Researcher: The target is a DUF7660 domain-containing protein from Bacteroidota: MTRKDFIEVVKNLNTDLRKNPDKWENNSLNDYLEAISRYTEEIQAFYDNTNQNINSEIPSWKIFADILKGASIYE

The starting antibody Fv, numbered sequentially along each chain, is: VH: QVQLVQSGAEVKKPGSSVKVSCKASGGVAKVSRPSWVRQAPGQGLEYLGYILETFDLTNYNEKFKGRVTITADKSTSTAYMELSSLRSEDTAVYYCARLDFILGVKGLQLDVWGQGTMVTVSS VL: DVVMTQSPLSLPVTLGQPASISCRSSQSLVNVTGVTYLNWFQQRPGQSPRRLIYKASNRASGVPDRFSGSGSGTDFTLKISRVEAEDVGVYYCMQDLALPWTFGQGTKLEIK

Predicted structure:
Amino acid sequence: MTRKDFIEVVKNLNTDLRKNPDKWENNSLNDYLEAISRYTEEIQAFYDNTNQNINSEIPSWKIFADILKGASIYE
Amino acid sequence: QVQLVQSGAEVKKPGSSVKVSCKASGGVAKVSRPSWVRQAPGQGLEYLGYILETFDLTNYNEKFKGRVTITADKSTSTAYMELSSLRSEDTAVYYCARLDFILGVKGLQLDVWGQGTMVTVSS
Amino acid sequence: DVVMTQSPLSLPVTLGQPASISCRSSQSLVNVTGVTYLNWFQQRPGQSPRRLIYKASNRASGVPDRFSGSGSGTDFTLKISRVEAEDVGVYYCMQDLALPWTFGQGTKLEIK
Repeated sequence: MTRKDFIEVVKNLNTDLRKNPDKWENNSLNDYLEAISRYTEEIQAFYDNTNQNINSEIPSWKIFADILKGASIYE
Repeated sequence: QVQLVQSGAEVKKPGSSVKVSCKASGGVAKVSRPSWVRQAPGQGLEYLGYILETFDLTNYNEKFKGRVTITADKSTSTAYMELSSLRSEDTAVYYCARLDFILGVKGLQLDVWGQGTMVTVSS
Repeated sequence: DVVMTQSPLSLPVTLGQPASISCRSSQSLVNVTGVTYLNWFQQRPGQSPRRLIYKASNRASGVPDRFSGSGSGTDFTLKISRVEAEDVGVYYCMQDLALPWTFGQGTKLEIK
């Protein structure tokens, strides 16, 4: 995943929040930022559970994108 | 309080297809990411697959290779499981369930299961 | 596929007595970070399954504290400290470390 791809992910998340706020668990800024911090701790389990063979200790644009996607629905 | 409501029972002939729906309703309608599990009469539980539309991920149990298709419709909070080329051994109750464990370790404290859909395959 | 083997398959128990169900996996359920991917489900007669235990030893929300899970690696145990009438049903272990996720064959708990 490139930096350009990451920008598109963020734009799409913003559009999705505007169109589908009821589909987001964390649809306020405060809730979303709190969820980002919590889901960052969990992201390795997500990669293990989905058999993606990704080490979340090595930062990448893909990991940042997945954290932002997951934070929208993570309780 | 979130609920998963499945479509009604079906009777099918061998070689045909069935499509079971699973609609999230009540509370917060965020539960649109179900896994699918089936249970043949008097038997144990068997995993079919899942969809995670937020991540564009789909997984199917390879035992059903090419016969199972799982889809979701965000606008209606509804997921679908279609099983093709039906055989008599596909007779089972089909469950959808939100199993949050896939997202992480700490998020697995709540399970929501549909009521089940009986699919009977007979000639 | 990871094979999950339960013992016993049928478990008659006297009310108020303890019960213990074993589950063995064909390979370790511990991931690279030391987390164990083992779950226990209960299915009461005529109902959908519900999760009792996740990650080997954590009780799901709303599950009574008489239920406990233990074990690591390949050997796991579900214990009920005092069996109640509402505990009748079939209990399944399930691994979610490797796809496809697989269940044990089930243990039917009955009151004798």

Modeller: All structures and binding effects here are computed predictions, not experimental measurements.

Researcher: What happens with heavy F55Y and heavy L103F together?

Modeller: The pair comes out behind in the prediction. Originally, heavy Phe55 rests against target Phe46, Asp66, Lys69 and Gly70, while heavy Leu103 meets target Ile73 and makes a backbone hydrogen bond to target Tyr39. The variant cannot be placed reliably, so contacts cannot explain the result. The starting design remains the template, our best so far.

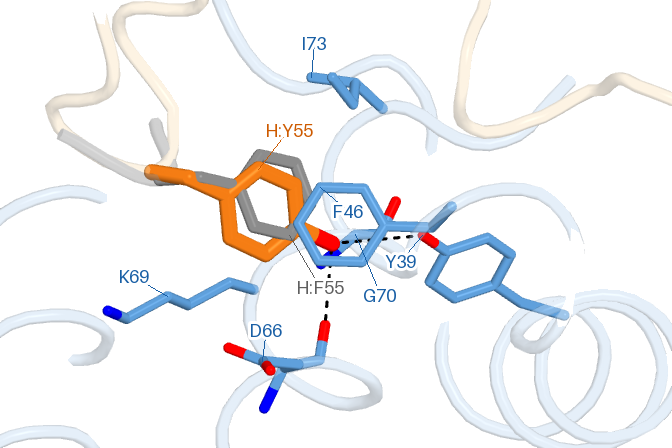
Heavy F55Y, with the old side chain gray, the new one orange and target residues, including Phe46 and Lys69, blue. The close-ups each come from a single predicted structure, whose polar contacts are dashed; a bond that most other predictions lack is treated as absent in the text.

Researcher: And heavy F55N with heavy I102T?

Modeller: That gives a large predicted loss. Heavy Ile102 lies against target Thr50 in the template, its backbone bonding to target Asn49. Both replacements are smaller and more polar, which may cost hydrophobic contact, but the variant's position is again uncertain.

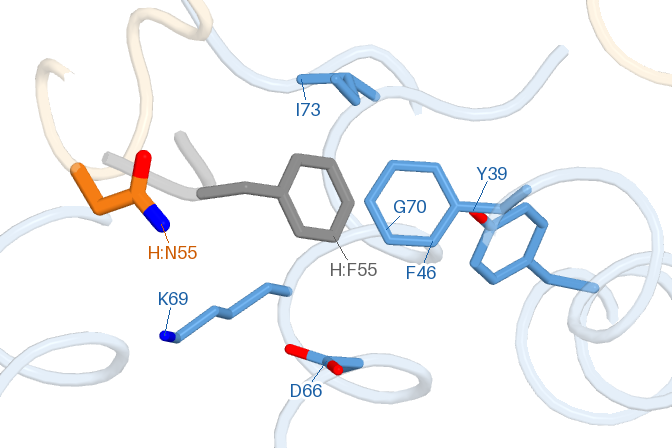
Heavy F55N, overlaid on the template's pose, near target Phe46, Asp66 and Lys69.

Researcher: What does heavy T54L do?

Modeller: The modelled interface improves, making this the template. Like threonine, heavy Leu54 in CDR-H2 contacts target Lys69 and Ile73, and heavy Leu57 now reaches target Gln52. The longer nonpolar side chain probably covers the isoleucine and the lysine's hydrocarbon stem better.

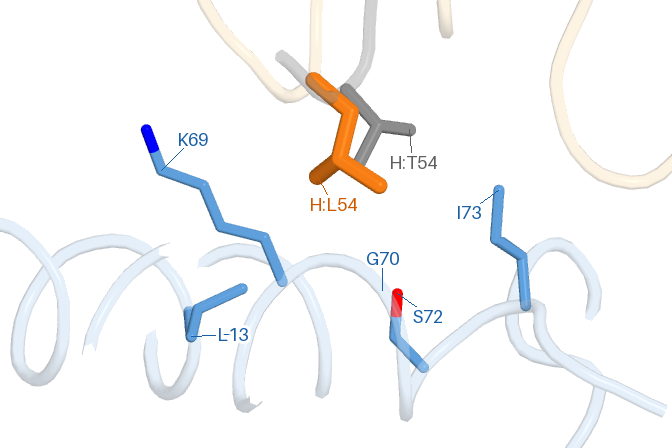
Heavy T54L beside target Lys69, Ser72 and Ile73.

Researcher: How about heavy G104N with light L97N?

Modeller: Together they bring a predicted gain and enter the template. Heavy position 104 trades glancing contacts with target Glu42, Ala45, Phe46 and Asn49 for one with target Tyr74. Light position 97 keeps its backbone hydrogen bond to target Asn51, which also gains bonds to light Trp101 and the light Asp96 backbone. That network may outweigh some lost heavy-chain contacts, though neither replacement can be credited alone.

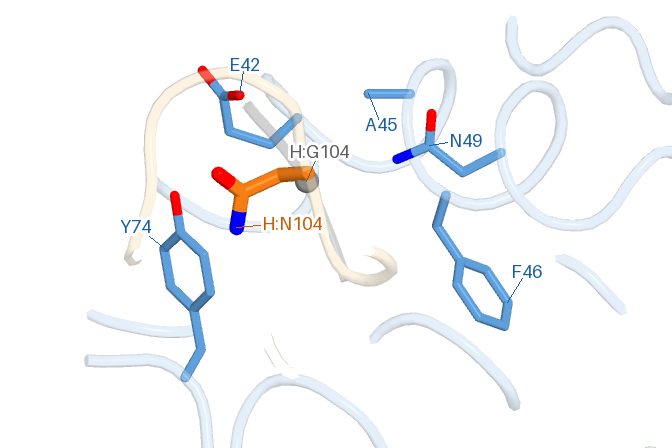
Heavy G104N among target Glu42, Ala45, Asn49 and Tyr74.

Researcher: What follows from light W101S?

Modeller: It is strongly disfavored by the calculation. Light Trp101 in CDR-L3 hydrogen-bonds to target Asn51, whereas serine makes no lasting target contact. It is presumably too short, and losing the ring may also loosen the surrounding loops.

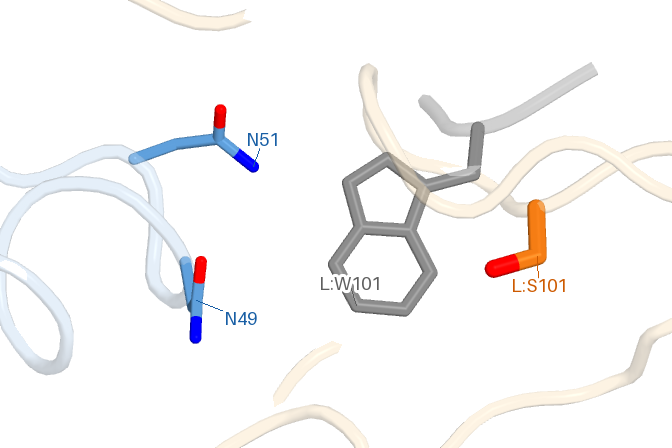
Light W101S near target Asn49 and Asn51.

Researcher: What about heavy L54T?

Modeller: The modelled interface deteriorates sharply. Threonine keeps target Ile73 but loses target Lys69, and heavy Leu57 leaves target Gln52. This reversal supports the inference that leucine's reach matters, so it stays.

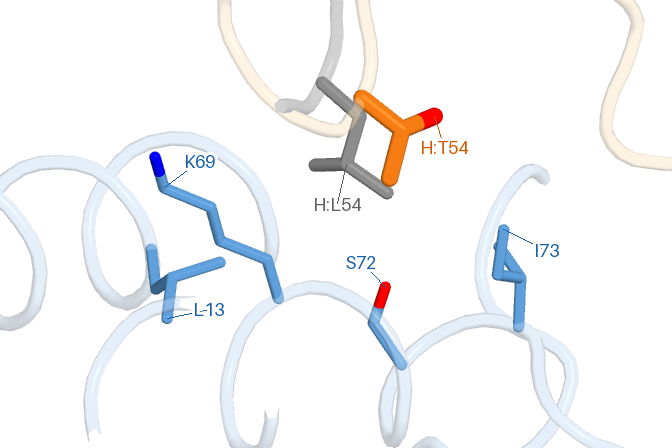
Heavy L54T beside target Lys69 and Ile73.

Researcher: How do heavy V28R and heavy D56W fare?

Modeller: They come out about level in the prediction, leaving the template unchanged. Heavy Arg28 forms a salt bridge with target Glu75, where valine had no stable contact. Heavy Trp56 gives up the aspartate's bridge to target Lys69 and finds no steady partner. The two effects may cancel.

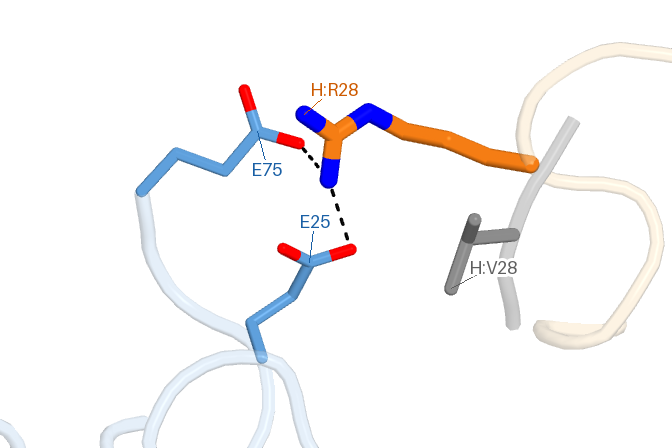
Heavy V28R near target Glu25 and Glu75, with the template overlaid on the new pose.

Researcher: And light N31E?

Modeller: This trial yields a predicted loss. Light Asn31 in CDR-L1 grazes target Asp48, while glutamate holds no contact. Light Tyr37 also loses its packing against target Asp48 and its hydrogen bond to target Asn49. Repulsion between the two acidic side chains is a plausible cause.

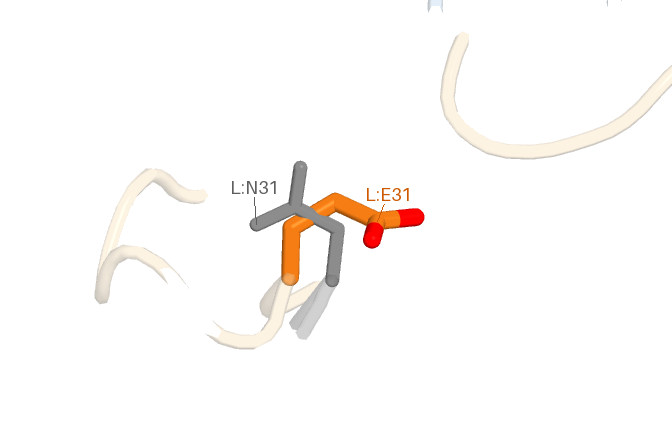
Light N31E, with the template overlaid on the new pose and no target residue close enough to draw.

Researcher: What does heavy F55Y do by itself?

Modeller: It comes out behind in the prediction. Tyrosine retains phenylalanine's four packing partners and adds a hydrogen bond to target Tyr39, while heavy Leu57 loses target Gln52. The new bond may not repay the cost of taking a hydroxyl out of water.

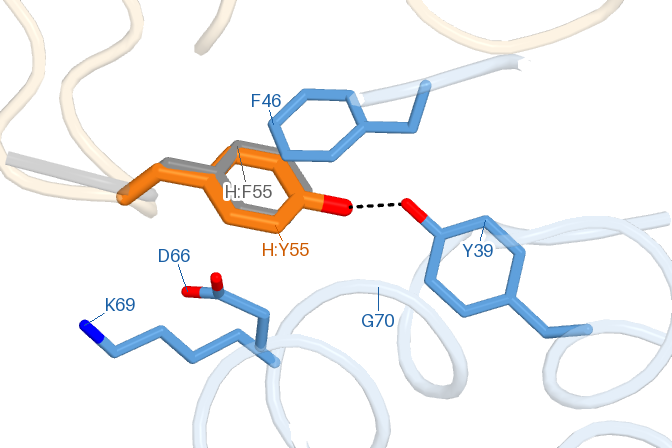
Heavy F55Y among target Tyr39, Phe46, Asp66, Lys69 and Gly70.

Researcher: Suppose heavy Y50Q is combined with light Y37H?

Modeller: A large predicted loss results. Heavy Tyr50 only brushes target Thr50, and glutamine makes no persistent contact. Light His37 still meets target Asp48 but lacks the tyrosine's packing and hydrogen bond with target Asn49. This trial cannot divide the cost between them.

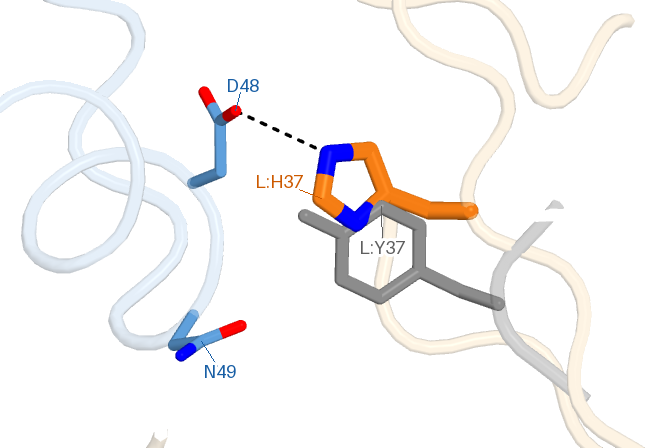
Light Y37H beside target Asp48 and Asn49.

Researcher: How does light W101H compare with the template?

Modeller: It falls far behind in the prediction. The tryptophan's hydrogen bond to target Asn51 dwindles to a marginal contact, and light Tyr37 switches its bond from target Asn49 to Asp48. Histidine can donate a hydrogen bond too, so this result and serine's suggest that tryptophan's size and geometry matter.

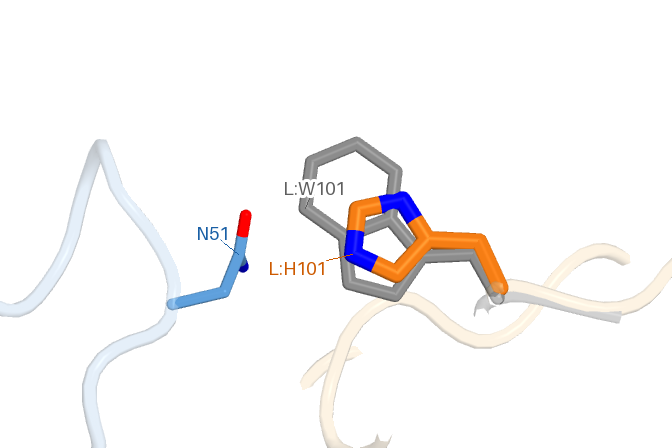
Light W101H near target Asn51, with the template overlaid on the new pose.

Researcher: What about heavy R33W?

Modeller: The prediction is essentially unchanged, and the template stands. Heavy Arg33 in CDR-H1 skims target Ile73, and tryptophan does not settle against the target, so apparently little is at stake.

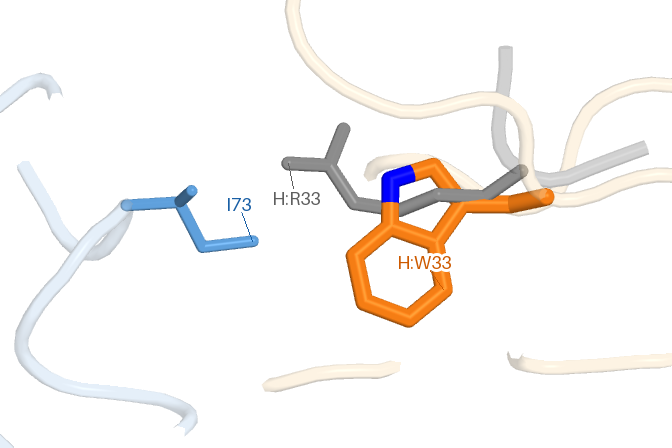
Heavy R33W near target Ile73.

Researcher: And heavy F55W?

Modeller: The calculation disfavors it. Tryptophan keeps the same packing partners and hydrogen-bonds to the backbone of target Asp66, but heavy Val105 loses target Ala45. The larger ring may shift the neighboring fit. As with tyrosine, an extra bond does not ensure a predicted gain.

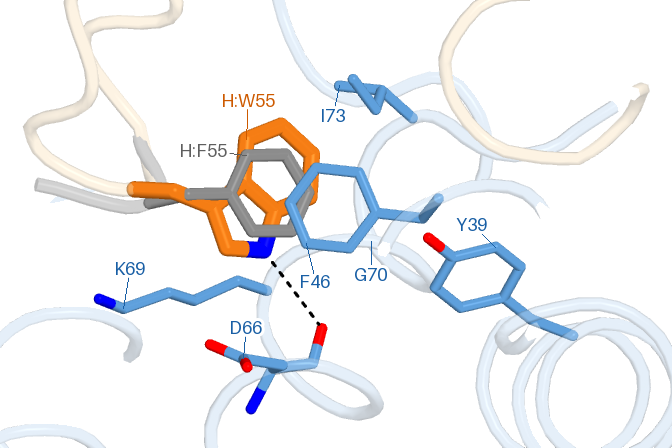
Heavy F55W among target Phe46, Asp66, Lys69 and Gly70.

Researcher: What comes of heavy Y50T?

Modeller: The modelled interface deteriorates greatly. The tyrosine's faint contact with target Thr50 disappears, which hardly explains so much. However, light Tyr37 also loses its bond to target Asn49, suggesting that this CDR-H2 ring supports nearby loops. That would fit the glutamine trial too.

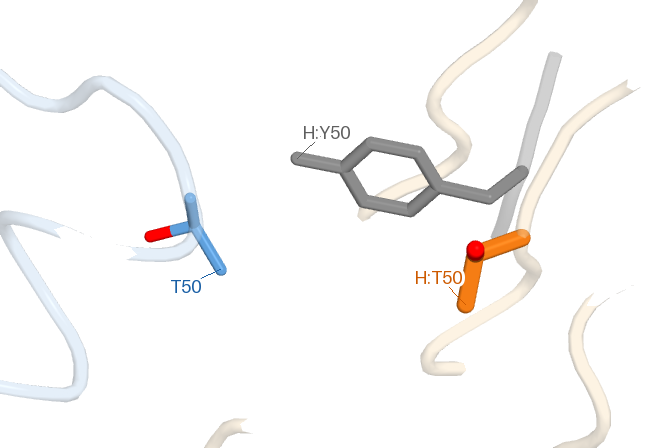
Heavy Y50T near the target's Thr50.

Researcher: How do heavy N104G and light Y37K do together?

Modeller: They are favored by the calculation and join the template. The restored heavy Gly104 leaves target Tyr74 to graze target Glu42, Ala45 and Asn49. Light Lys37 meets target Asp48 and Asn49 more loosely than tyrosine. Meanwhile, the heavy Val105 backbone bonds to target Glu42, and light Thr33 gains packing against target Gln44 and a hydrogen bond to target Asp48. Lysine may complement that acid and glycine may ease the loop's fit, but their effects are not separated.

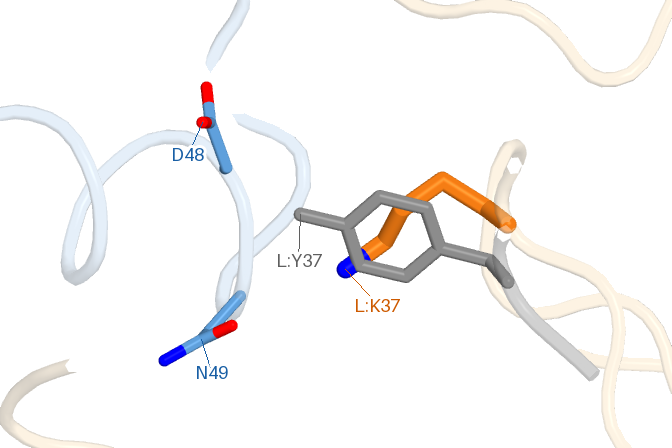
Light Y37K beside target Asp48 and Asn49.

Researcher: What about heavy F55H with heavy G104Y?

Modeller: The predicted loss is large. Heavy His55 keeps target Phe46 and Asp66 but loses Lys69 and Gly70. Heavy Tyr104 exchanges glycine's neighbors for slight contacts with target Ile73, Tyr74 and Glu75, and heavy Val105 loses its bond to target Glu42. Reduced packing, a displaced loop or both could be responsible.

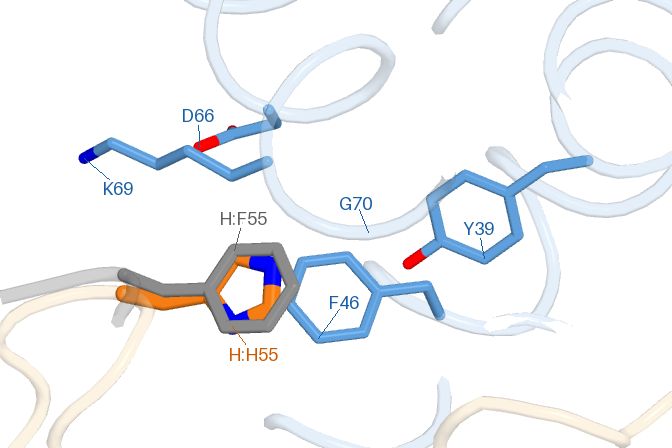
Heavy F55H among target Phe46, Asp66, Lys69 and Gly70.

Researcher: And heavy V105P?

Modeller: It comes out ahead in the prediction and becomes the template. Valine contacts target Glu42 through packing and a backbone hydrogen bond. Proline, which has no backbone NH, loses the bond but nestles against both target Glu42 and Ala45, and heavy Leu103 gains target Tyr74. Its ring may hold CDR-H3 in a suitable shape.

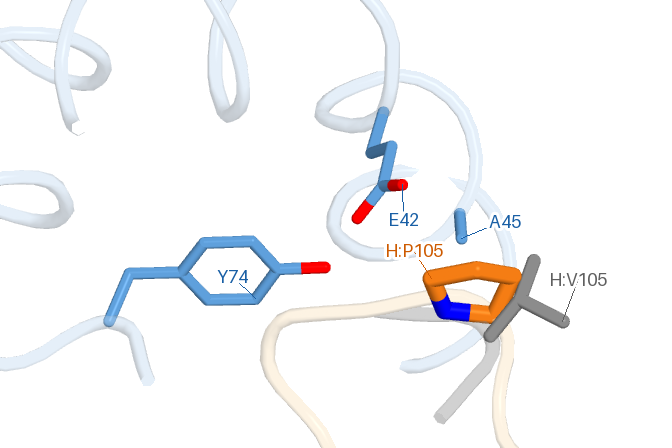
Heavy V105P near target Glu42, Ala45 and Tyr74.

Researcher: Which design is best overall?

Modeller: The one carrying heavy T54L and V105P with light Y37K and L97N. It comes out far ahead of the start in the prediction, with a confidently modelled interface: VH: QVQLVQSGAEVKKPGSSVKVSCKASGGVAKVSRPSWVRQAPGQGLEYLGYILELFDLTNYNEKFKGRVTITADKSTSTAYMELSSLRSEDTAVYYCARLDFILGPKGLQLDVWGQGTMVTVSS VL: DVVMTQSPLSLPVTLGQPASISCRSSQSLVNVTGVTKLNWFQQRPGQSPRRLIYKASNRASGVPDRFSGSGSGTDFTLKISRVEAEDVGVYYCMQDNALPWTFGQGTKLEIK

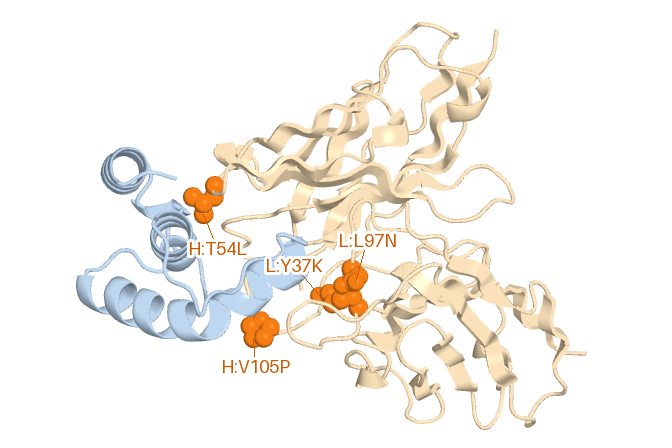
The final complex, with the target pale blue, the binder pale orange and side chains that differ from the start as orange spheres.

Researcher: What does this target want from a binder?

Modeller: The predictions favor nonpolar packing against its helices: heavy Leu54 on target Lys69 and Ile73, heavy Phe55 between target Phe46 and Gly70, and heavy Pro105 on target Glu42 and Ala45. Heavy Ile102 and Leu103 extend this surface, though neither is tested alone.

Polar contacts complete the modelled site. Light Trp101 and the backbones of light Asp96 and Asn97 hold target Asn51. Light Thr33 bonds to target Asp48, and light Lys37, favored together with heavy Gly104, bonds to target Asn49 in the final design. Heavy Lys30 and Asp56 form salt bridges with target Glu25 and Lys69, respectively.

The calculation argues against larger or more polar residues at heavy 55, threonine at heavy 54 and glutamate at light 31. It also disfavors shrinking light Trp101 or heavy Tyr50, even though the latter scarcely meets the target.